The target was a RimJ/RimL family protein N-acetyltransferase from Bacteroidota, possibly just one domain of it.

Target sequence: MKLIPISNSLEENSSFLEAQDCPPIIDAMMDYYQKIGYNFPWVGYFAVDENKNPVGTGGFKGVPNNGKIEIAYHTFGMHEGKGIGTAICNELVSIAQNSDPSVLITARTLPVESSSCSILRKNGFTNLGVVIDPEDGEVFEWVIEKPIQP

Starting nanobody, numbered sequentially rather than by an antibody scheme: QVQLVESGGGLVQPGGSLRLSCAASGSIFGLKSMGWYRQAPGKQRELVAHITKDGGLVYADSVKGRFTISRDNAKNTVYLQMNSLKPEDTAVYYCNEDDFEMAFSRKFWGDALTSWGQGTQVTVSS

Co-folded model of the target and the binder:
């Protein structure tokens, strides 16, 4: 499984236009880039399998700010239950740690126990309790405790 | 693709009850997180109730104790039992399915990862 940046150029995203799950995500990400800019590596990604088939998506909500960067990710429905969400989370953490080792990596989930909580724990995140997200209301705030030392 | 069909709406007097159903069809690999939203005339669509694929429940404060969300995984159907209905519950009720497995941002991906039904009207009038 590999993360491929979602470009702010439609031409560079053209190989994903025939996959049913991808065009709406490309549209959302390109709209998002118009609001906050395209700042690689702090961008959106498609997750692809060894045959380059899209199996999920993930990315960073903006750029590092106040020492923090928030991730989000999603496994496409027909690919659930295969550890893909855990793998996407791990790759996003790796990108962030390699790009800015000083940044705290955060995530937000619904304020209830779920499989999303289990994936975050597997990747070393700790639940900090409920906070108010300006866009999503009451959510759990998660932070990664420590990177694995090289 | 997943298609969502709501049913069970109608006209009811204050204090009455209705049970909404939302059947999911198409290419389904288990039930996802599902919810009920409502939109009254001139207002924004608002969350009513949400059930995660793991059974977690979230309710709007305005419906707590009166509404119950549940689902039947074998039938790919989610339900909203609405009791003690008030005129302020009058709205079009929409079922949705979110395919979020992870750290969620409705404003980041929003409708790109969400399926919506066409809605069912609920009218509470004396």
């Amino acid at each position: 499984m590999k993360l491929i940046p979602i470009s702010n150029s439609l031409e560079e995203n053209s190989s994903f236009l025939e996959a049913q799950d991808c065009p709406p995500i490309i549209d959302a990400m390109m709209d998002y880039y118009q609001k906050i800019g395209y700042n690689f590596p702090w961008v959106g990604y498609f997750a692809v399998d060894e045959n380059k088939n899209p199996v999920g998506t993930g990315g960073f909500k903006g750029v590092p700010n106040n020492g923090k960067i928030e991730i989000a990710y999603h496994t496409f429905g027909m690919h659930e239950g295969k550890g893909i969400g855990t793998a996407i989370c791990n790759e996003l953490v790796s990108i962030a740690q390699n790009s800015d080792p000083s940044v705290l990596i955060t995530a937000r989930t619904l304020p209830v126990e779920s499989s999303s909580c289990s994936i975050l724990r597997k990747n070393g995140f700790t639940n900090l309790g409920v906070v108010i997200d300006p866009e999503d209301g009451e959510v759990f705030e998660w932070v990664i405790e420590k990177p694995i030392q090289p | 693709q997943v298609q969502l069909v709501e049913s069970g709406g109608g006209l009811v007097q204050p204090g009455g009850s209705l049970r909404l159903s939302c059947a999911a069809s198409g290419s389904i690999f288990g039930l996802k997180s599902m919810g009920w939203y409502r939109q009254a005339p001139g207002k924004q669509r608002e969350l009513v109730a949400h059930i995660t694929k793991d059974g977690g429940l979230v309710y709007a404060d305005s419906v707590k104790g009166r509404f119950t969300i549940s689902r039947d995984n074998a039938k790919n159907t989610v339900y909203l039992q609405m009791n003690s209905l008030k005129p302020e519950d009058t709205a079009v009720y929409y079922c949705n399915e979110d395919d979020f497995e992870m750290a969620f941002s409705r404003k980041f991906w929003g409708d790109a990862l969400t399926s919506w039904g066409q809605g069912t009207q609920v009218t509470v009038s004396s």

Every structure and binding effect described here was predicted by computer, and none was measured in a laboratory.

## Variant 1

We begin with two changes in the binder's CDR3: M to Y at position 102 and W to L at position 109. M102 had rested on the target's Y73, while W109 had spanned its M29, T57, G58, A72, Y73 and H74.

The variant was predicted to bind about as strongly as the starting design, which remained our baseline. Leucine kept only M29, but Y102 met the target's H74 and hydrogen-bonded through its backbone to S116, perhaps making up the difference.

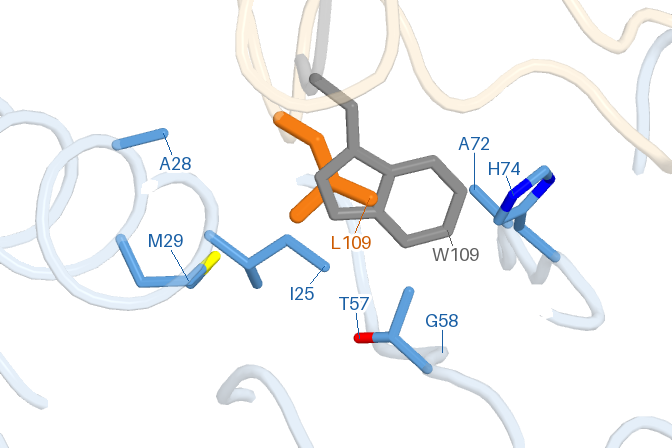
W to L at position 109 near target M29, T57, A72 and H74, with the old side chain gray, the new one orange and target residues blue. Each close-up shows one of several predicted models, with close polar atoms joined by dashes; some don't hold up in repeat predictions, and the text doesn't count them.

## Variant 2

Next came K to L at position 32, K to R at 53, G to K at 56 and F to P at 100. K53 had formed a salt bridge with the target's E80, and K32 had grazed it. The others had no lasting contacts.

These changes were expected to lower affinity, and the baseline stayed. No reliable pose emerged, so the contacts offered no explanation.

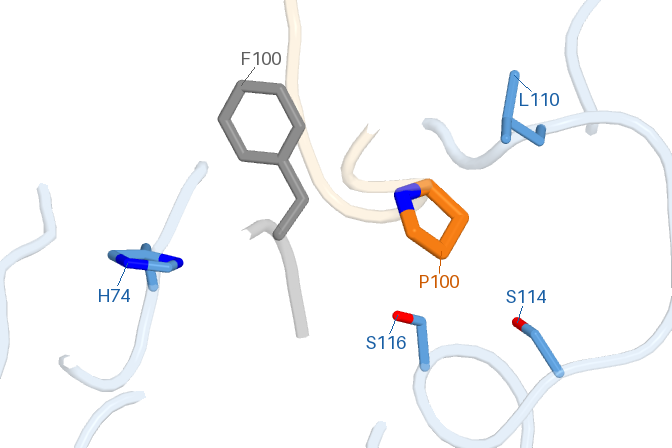
F to P at position 100, overlaid on the earlier pose, near target H74, L110, S114 and S116.

## Variant 3

Back in CDR3, we had D to K at position 99, F to G at 104 and L to Y at 113. D99 had hydrogen-bonded to the target's H74 but lay near the similarly charged E80. F104 had brushed R108, and L113 had leaned on I25 and H74.

The prediction was a better binder, and it became the baseline. The backbone of G104 hydrogen-bonded to the target's K61 and D136, Y113 added F76, and K99 only skimmed H74. The binder's framework residues Y37 and L47 also reached D136. Shedding a bulky ring may have let the loop settle closer, and removing the acid may have eased repulsion.

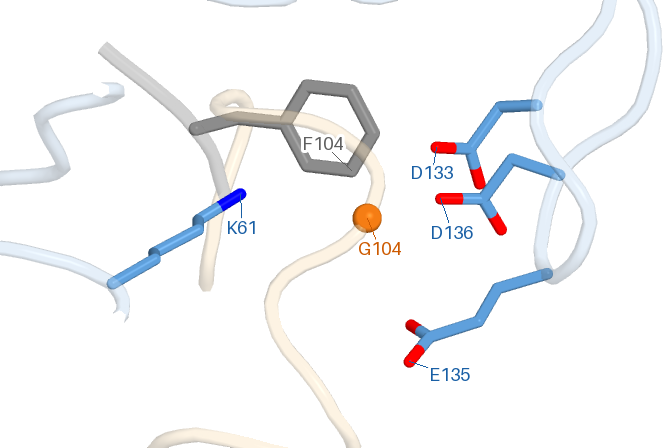
F to G at position 104, with the old binder overlaid on the new pose, near target K61, D133, E135 and D136.

## Variant 4

Here the changes were R to N at position 106 and G to F at 110. R106 had made salt bridges with the target's E135 and D136, and G110 had lightly touched A28.

The computed verdict was a large loss, with no dependable pose, and neither change was kept. Asparagine cannot supply the charge that suited those acids, and phenylalanine may have lacked room.

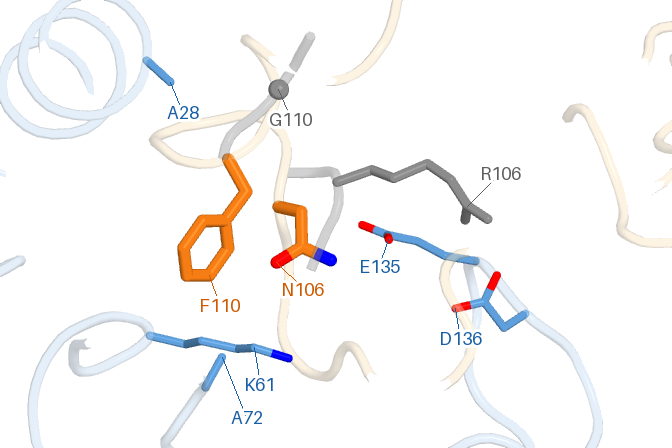
G to F at position 110 and R to N at 106, overlaid on the earlier pose, near target A28, E135 and D136.

## Variant 5

This variant combined H to A at position 50, T to I at 52 and A to S at 112. In CDR2, H50 had rested on the target's L110, with T52 just reaching L110 and V112. The binder's A112 had sat against P24 and I25.

The predicted grip loosened greatly, so the baseline stood. Without a trustworthy pose, the cause was unclear.

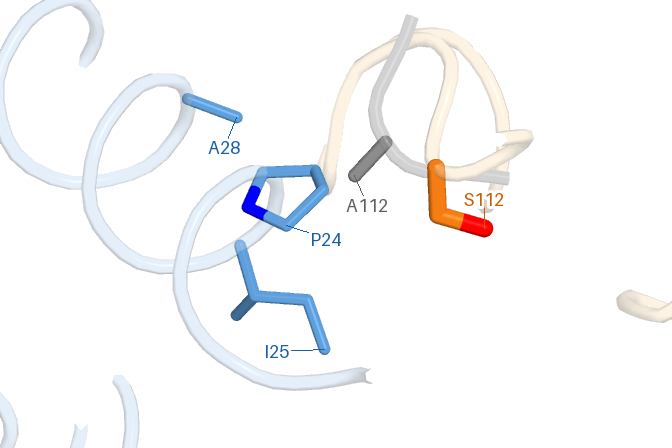
A to S at position 112 beside target P24, I25 and A28.

## Variant 6

A to S at position 112 returned, now with F to Q at 100 and Y to L at 113. A112 had touched the target's P24 and I25, F100 its H74, and Y113 its I25, H74 and F76.

This variant was predicted to bind more strongly and took over as the baseline. S112 kept both partners, L113 gave up F76, and Q100 only brushed H74. The binder's W109 also lost M29 and G58, so the contacts did not explain the gain.

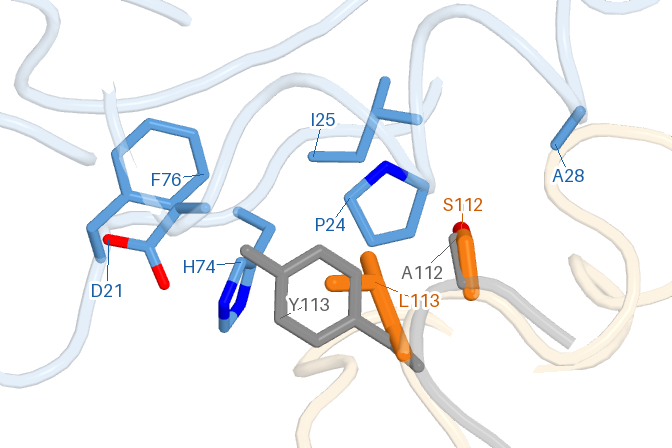
Y to L at position 113 and A to S at 112 near target P24, I25, H74 and F76.

## Variant 7

Then came S to G at position 33, G to E at 56, V to L at 58 and L to F at 113. S33 and G56 had grazed the target's L110 and V112, respectively. V58 had lain against P111 and V112, and L113 against I25 and H74.

The set was expected to lower affinity sharply and was dropped. The binder shifted, none of the new residues held a contact, and the framework left the target's D136. The larger side chains may not have fitted the old arrangement.

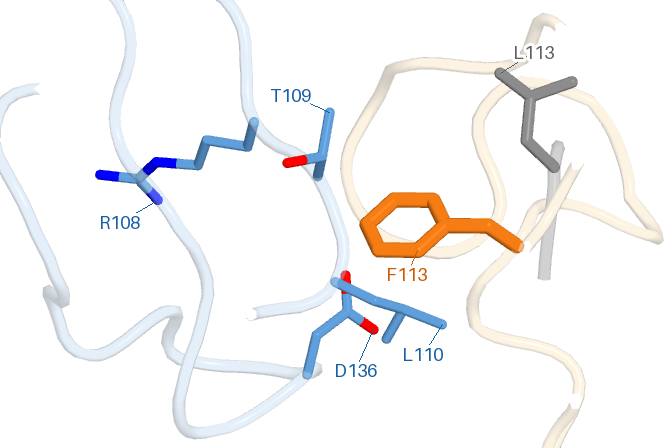
L to F at position 113, with the old binder overlaid on the new pose, near target R108, T109, L110 and D136.

## Variant 8

Now consider F to I at position 29, A to T at 103 and G to S at 104. F29, in CDR1, had covered the target's G77 and M78. A103 had made backbone hydrogen bonds with K61 and R108, and G104 with K61 and D136.

The modelled result was a much worse binder, leaving the baseline in place. T103 and S104 kept those bonds and added others, but I29 lost contact, and the binder's S105 and R106 lost hydrogen bonds to K61 or E135. Extra bulk may have disturbed the neighbouring stretch of loop.

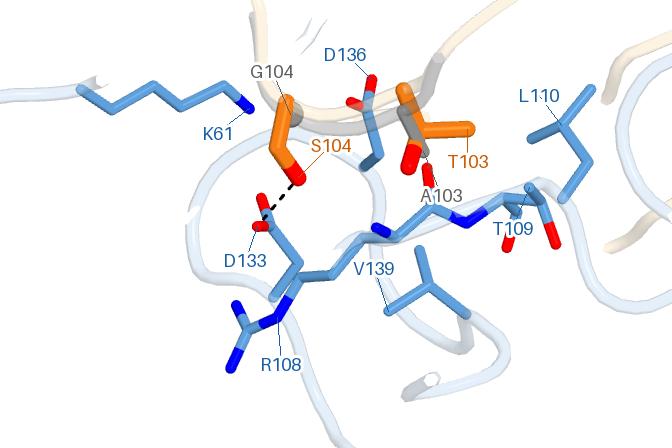
A to T at position 103 and G to S at 104 among target K61, R108, D133 and D136.

## Variant 9

The changes here were G to S at position 56, F to W at 108 and S to G at 112. G56 had skimmed the target's V112. F108 had nestled among M29, Y32, G59, F60 and K61, and S112 had met P24 and I25.

The predicted verdict was a heavy loss, and the baseline held. Tryptophan kept the same neighbours, but S56 and G112 touched nothing consistently, and the framework slipped off the target's D136. A larger ring or a lost helix contact could have shifted the pose.

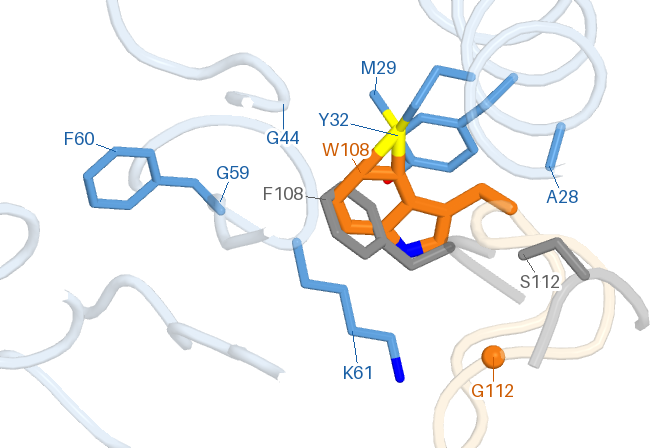
F to W at position 108 and S to G at 112, with target A28, M29, Y32, F60 and K61.

## Variant 10

Within CDR3 again, we had S to R at position 105, F to L at 108 and L to V at 113. S105 had hydrogen-bonded to the target's K61 and E135. F108 had occupied the site between M29 and K61, and L113 had touched I25 and H74.

The modelled grip loosened markedly, and nothing was carried forward. V113 kept its partners, but L108 lost M29 and R105 found no stable contact. Arginine was probably a poor match for the target's positively charged K61.

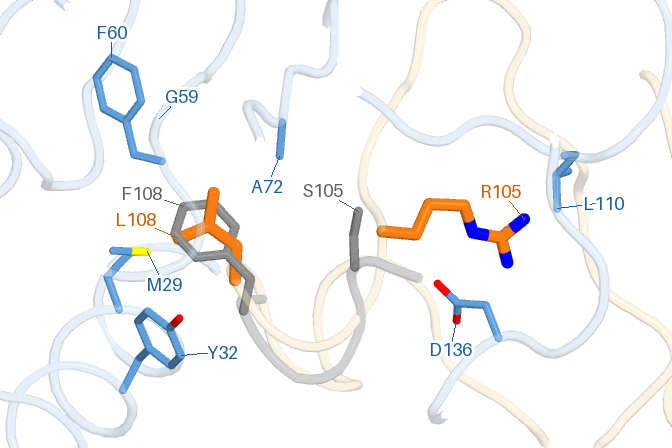
F to L at position 108 and S to R at 105 near target M29, Y32, F60 and D136.

## Variant 11

This one carried K to R at position 32, G to D at 56 and G to P at 104. In the baseline, K32 formed a salt bridge with the target's E80, G56 brushed V112, and G104 bonded to K61 and D136.

It was predicted to bind far less strongly and was set aside. No pose was reliable, but proline restricts the backbone and lacks an amide hydrogen, which plausibly disrupted the bonding at 104.

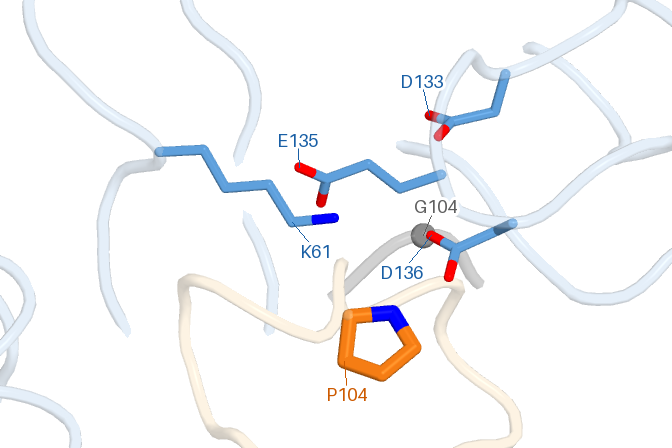
G to P at position 104 beside target K61, D133, E135 and D136.

## Variant 12

Three earlier changes met here: G to S at position 56, V to L at 58 and S to R at 105. G56 had grazed the target's V112, V58 had contacted P111 and V112, and S105 had bonded to K61 and E135.

Together they were expected to cut affinity substantially, so the baseline remained. In a shifted pose, S56 made no lasting contact, L58 kept only P111, and R105 merely brushed D136. Losing serine's hydrogen bonds may again have mattered.

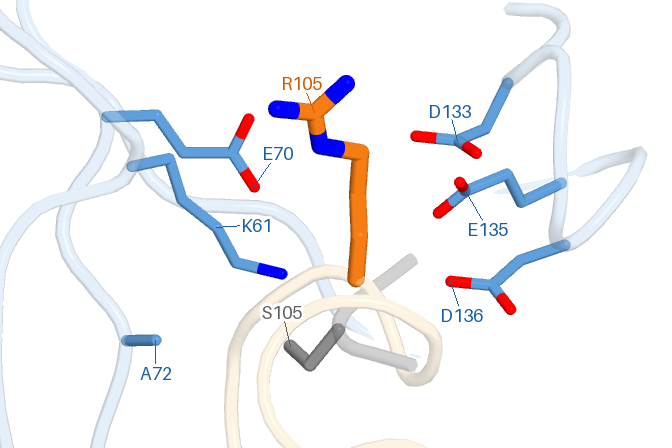
S to R at position 105 near target K61, D133, E135 and D136.

## Variant 13

Next were K to E at position 32, T to F at 52 and E to I at 101. K32 had paired with the target's E80. T52 had lightly touched L110 and V112, and E101 had done likewise with T109 and S116.

The prediction was a far worse binder with no credible pose, and the baseline stayed. Putting an acid opposite the target's E80 may have turned attraction into repulsion.

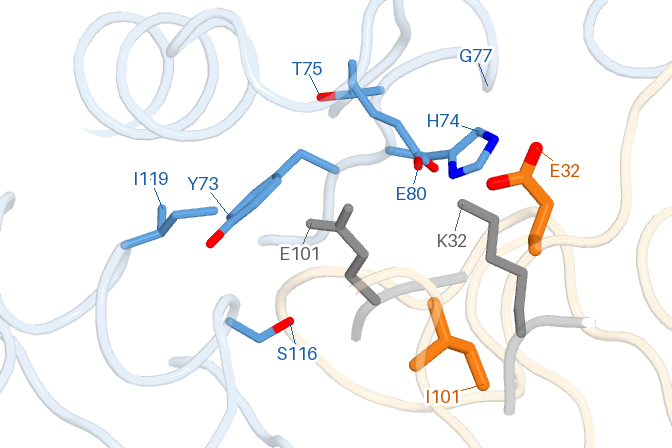
E to I at position 101 and K to E at 32 near target H74, T75, E80 and S116.

## Variant 14

This pair was E to T at position 101 and F to Q at 108. E101 had just reached the target's T109 and S116, whereas F108 had sat against M29, Y32, G59, F60 and K61.

The computed verdict was a large loss, and both were discarded. The pose was uncertain, but polar glutamine seemed ill suited to a largely hydrophobic site.

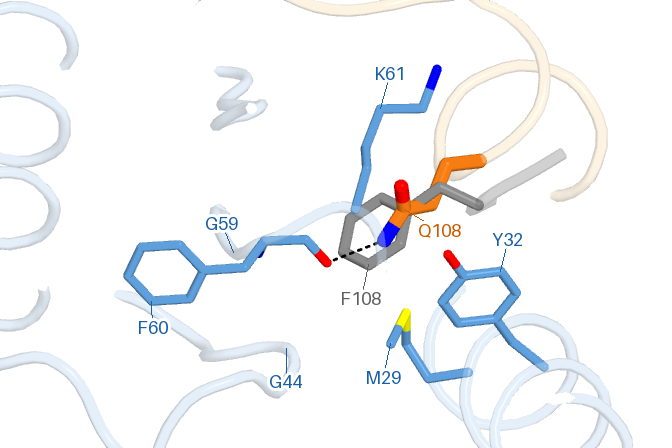
F to Q at position 108 among target M29, Y32, G59, F60 and K61.

## Variant 15

Here we had I to D at position 28, H to A at 50, T to I at 52 and S to A at 112. I28 had no regular partner. H50 had rested on the target's L110, T52 had grazed L110 and V112, and S112 had met P24 and I25.

The predicted grip tightened, giving a new baseline. D28 and A50 made no lasting contacts, and A112 kept its partners. I52 settled against the target's V112 and S114, while the binder's V58 reached L110 and its D54 bonded to S115. CDR2 apparently fitted that partly hydrophobic loop better. The same changes at 50 and 52 had fared badly in variant 5, so their effect seemed to depend on the surrounding sequence.

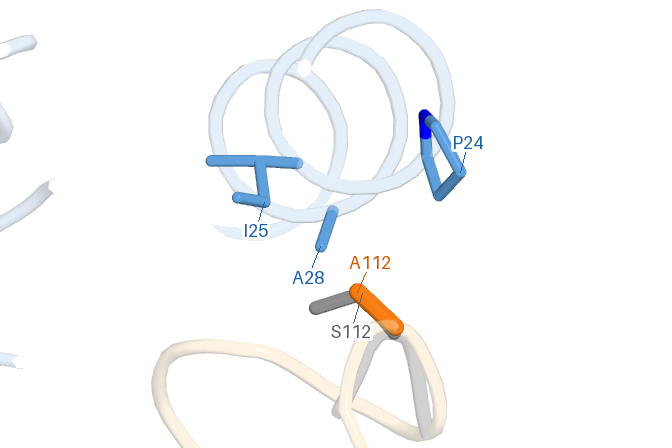
S to A at position 112 beside target P24, I25 and A28.

## Variant 16

Then came G to D at position 56, L to D at 57 and G to S at 104. G56 and L57 had both skimmed the target's V112, and G104 had bonded to K61 and D136.

The variant was predicted to bind much less strongly and was not kept. The pose moved, neither aspartate held a contact, and S104 paired with the backbone of the target's R108 instead. Two acids beside a valine may have been unfavorable, as may any side chain at 104.

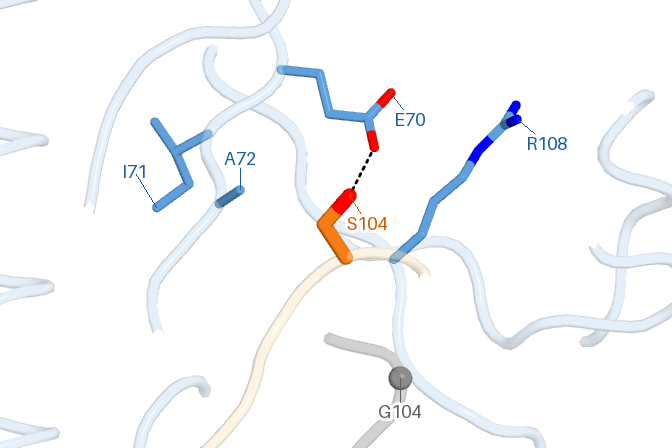
G to S at position 104, with the old binder overlaid on the new pose, near target E70, I71, A72 and R108.

## Variant 17

This variant had I to L at position 52, V to L at 58 and S to F at 105. I52 had touched the target's V112 and S114, and V58 its L110, P111 and V112. S105 had bonded to K61 and E135.

These changes were expected to reduce affinity greatly, and the baseline stood. L58 kept its partners, L52 lost S114, and F105 only brushed K61 and E135. The binder's A103 also lost its bond to K61, suggesting that bulk at 105 unsettled the loop.

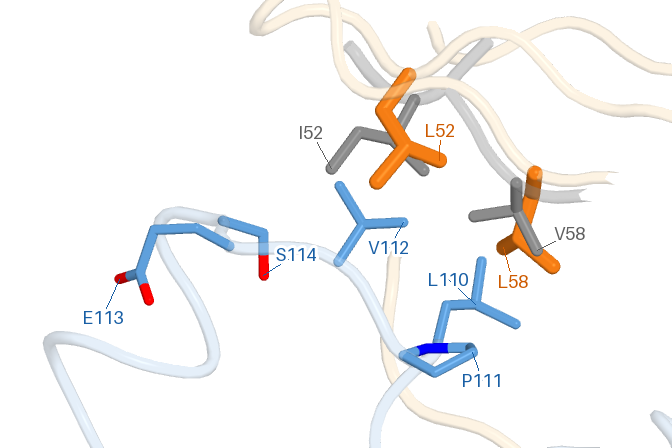
V to L at position 58 and I to L at 52 along target L110, P111, V112 and S114.

## Variant 18

Here the changes were D to E at position 54 and K to L at 99. D54 had rested on the target's S114 and hydrogen-bonded to S115. K99 had bonded through its backbone to H74.

The prediction was a better binder, and both changes were kept. Each new residue retained the old contacts. The target's E135 traded backbone bonds with CDR3 for framework contacts, including a salt bridge with the binder's R45. That rearrangement may have helped, though its link to either change was unclear.

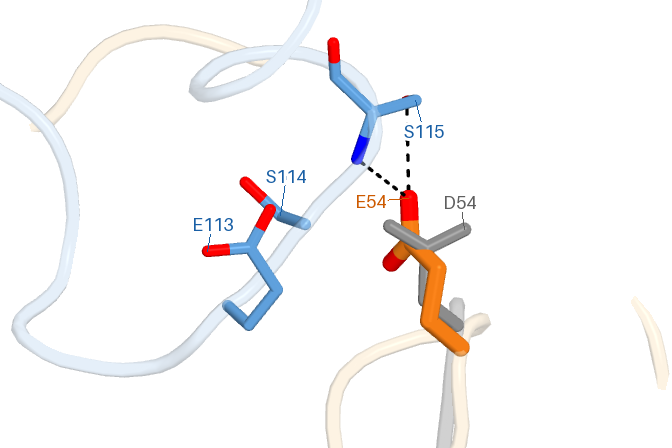
D to E at position 54 beside target E113, S114 and S115.

## What this target wants

Variant 18 was the best design overall, with a confidently modelled interface and far better predicted binding than the start. It differed from the start in carrying D28, A50, I52, E54, L99, Q100 and G104.

Final sequence: QVQLVESGGGLVQPGGSLRLSCAASGSDFGLKSMGWYRQAPGKQRELVAAIIKEGGLVYADSVKGRFTISRDNAKNTVYLQMNSLKPEDTAVYYCNEDLQEMAGSRKFWGDALTSWGQGTQVTVSS

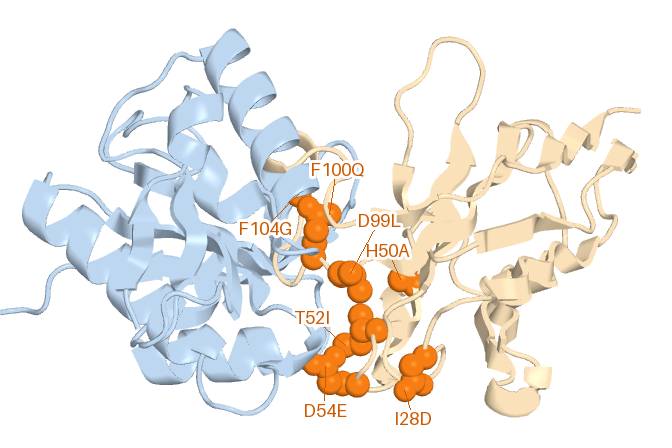
The final complex, with the target pale blue, the binder pale orange and side chains that differ from the start as orange spheres.

Because changes always came in groups, the lessons for single positions are inferences. In CDR3, the predictions favored small residues at 103 to 105, especially glycine at 104 and serine at 105, hydrogen-bonding around the target's K61 and D136. They favored a positive charge at 106 for E135 and D136, and phenylalanine at 108 for the site lined by M29, Y32 and F60. The binder's W109 covered the target's A72 to H74, although one variant tolerated leucine there. Alanine or serine at 112 and leucine at 113 suited the helix bearing P24 and I25.

Outside CDR3, the predictions favored the branched hydrophobic I52 and V58 against the target's L110 to S114 loop, a hydrogen-bonding acid at 54 for S115, and lysines at 32 and 53 near E80. The framework's Y37, R45 and L47 completed the interface at the target's E135 and D136.

The predictions argued against replacing G56 or G104, enlarging V58 or S105, and giving up K32, R106 or F108. Every variant that did any of these was predicted to bind less well than its baseline.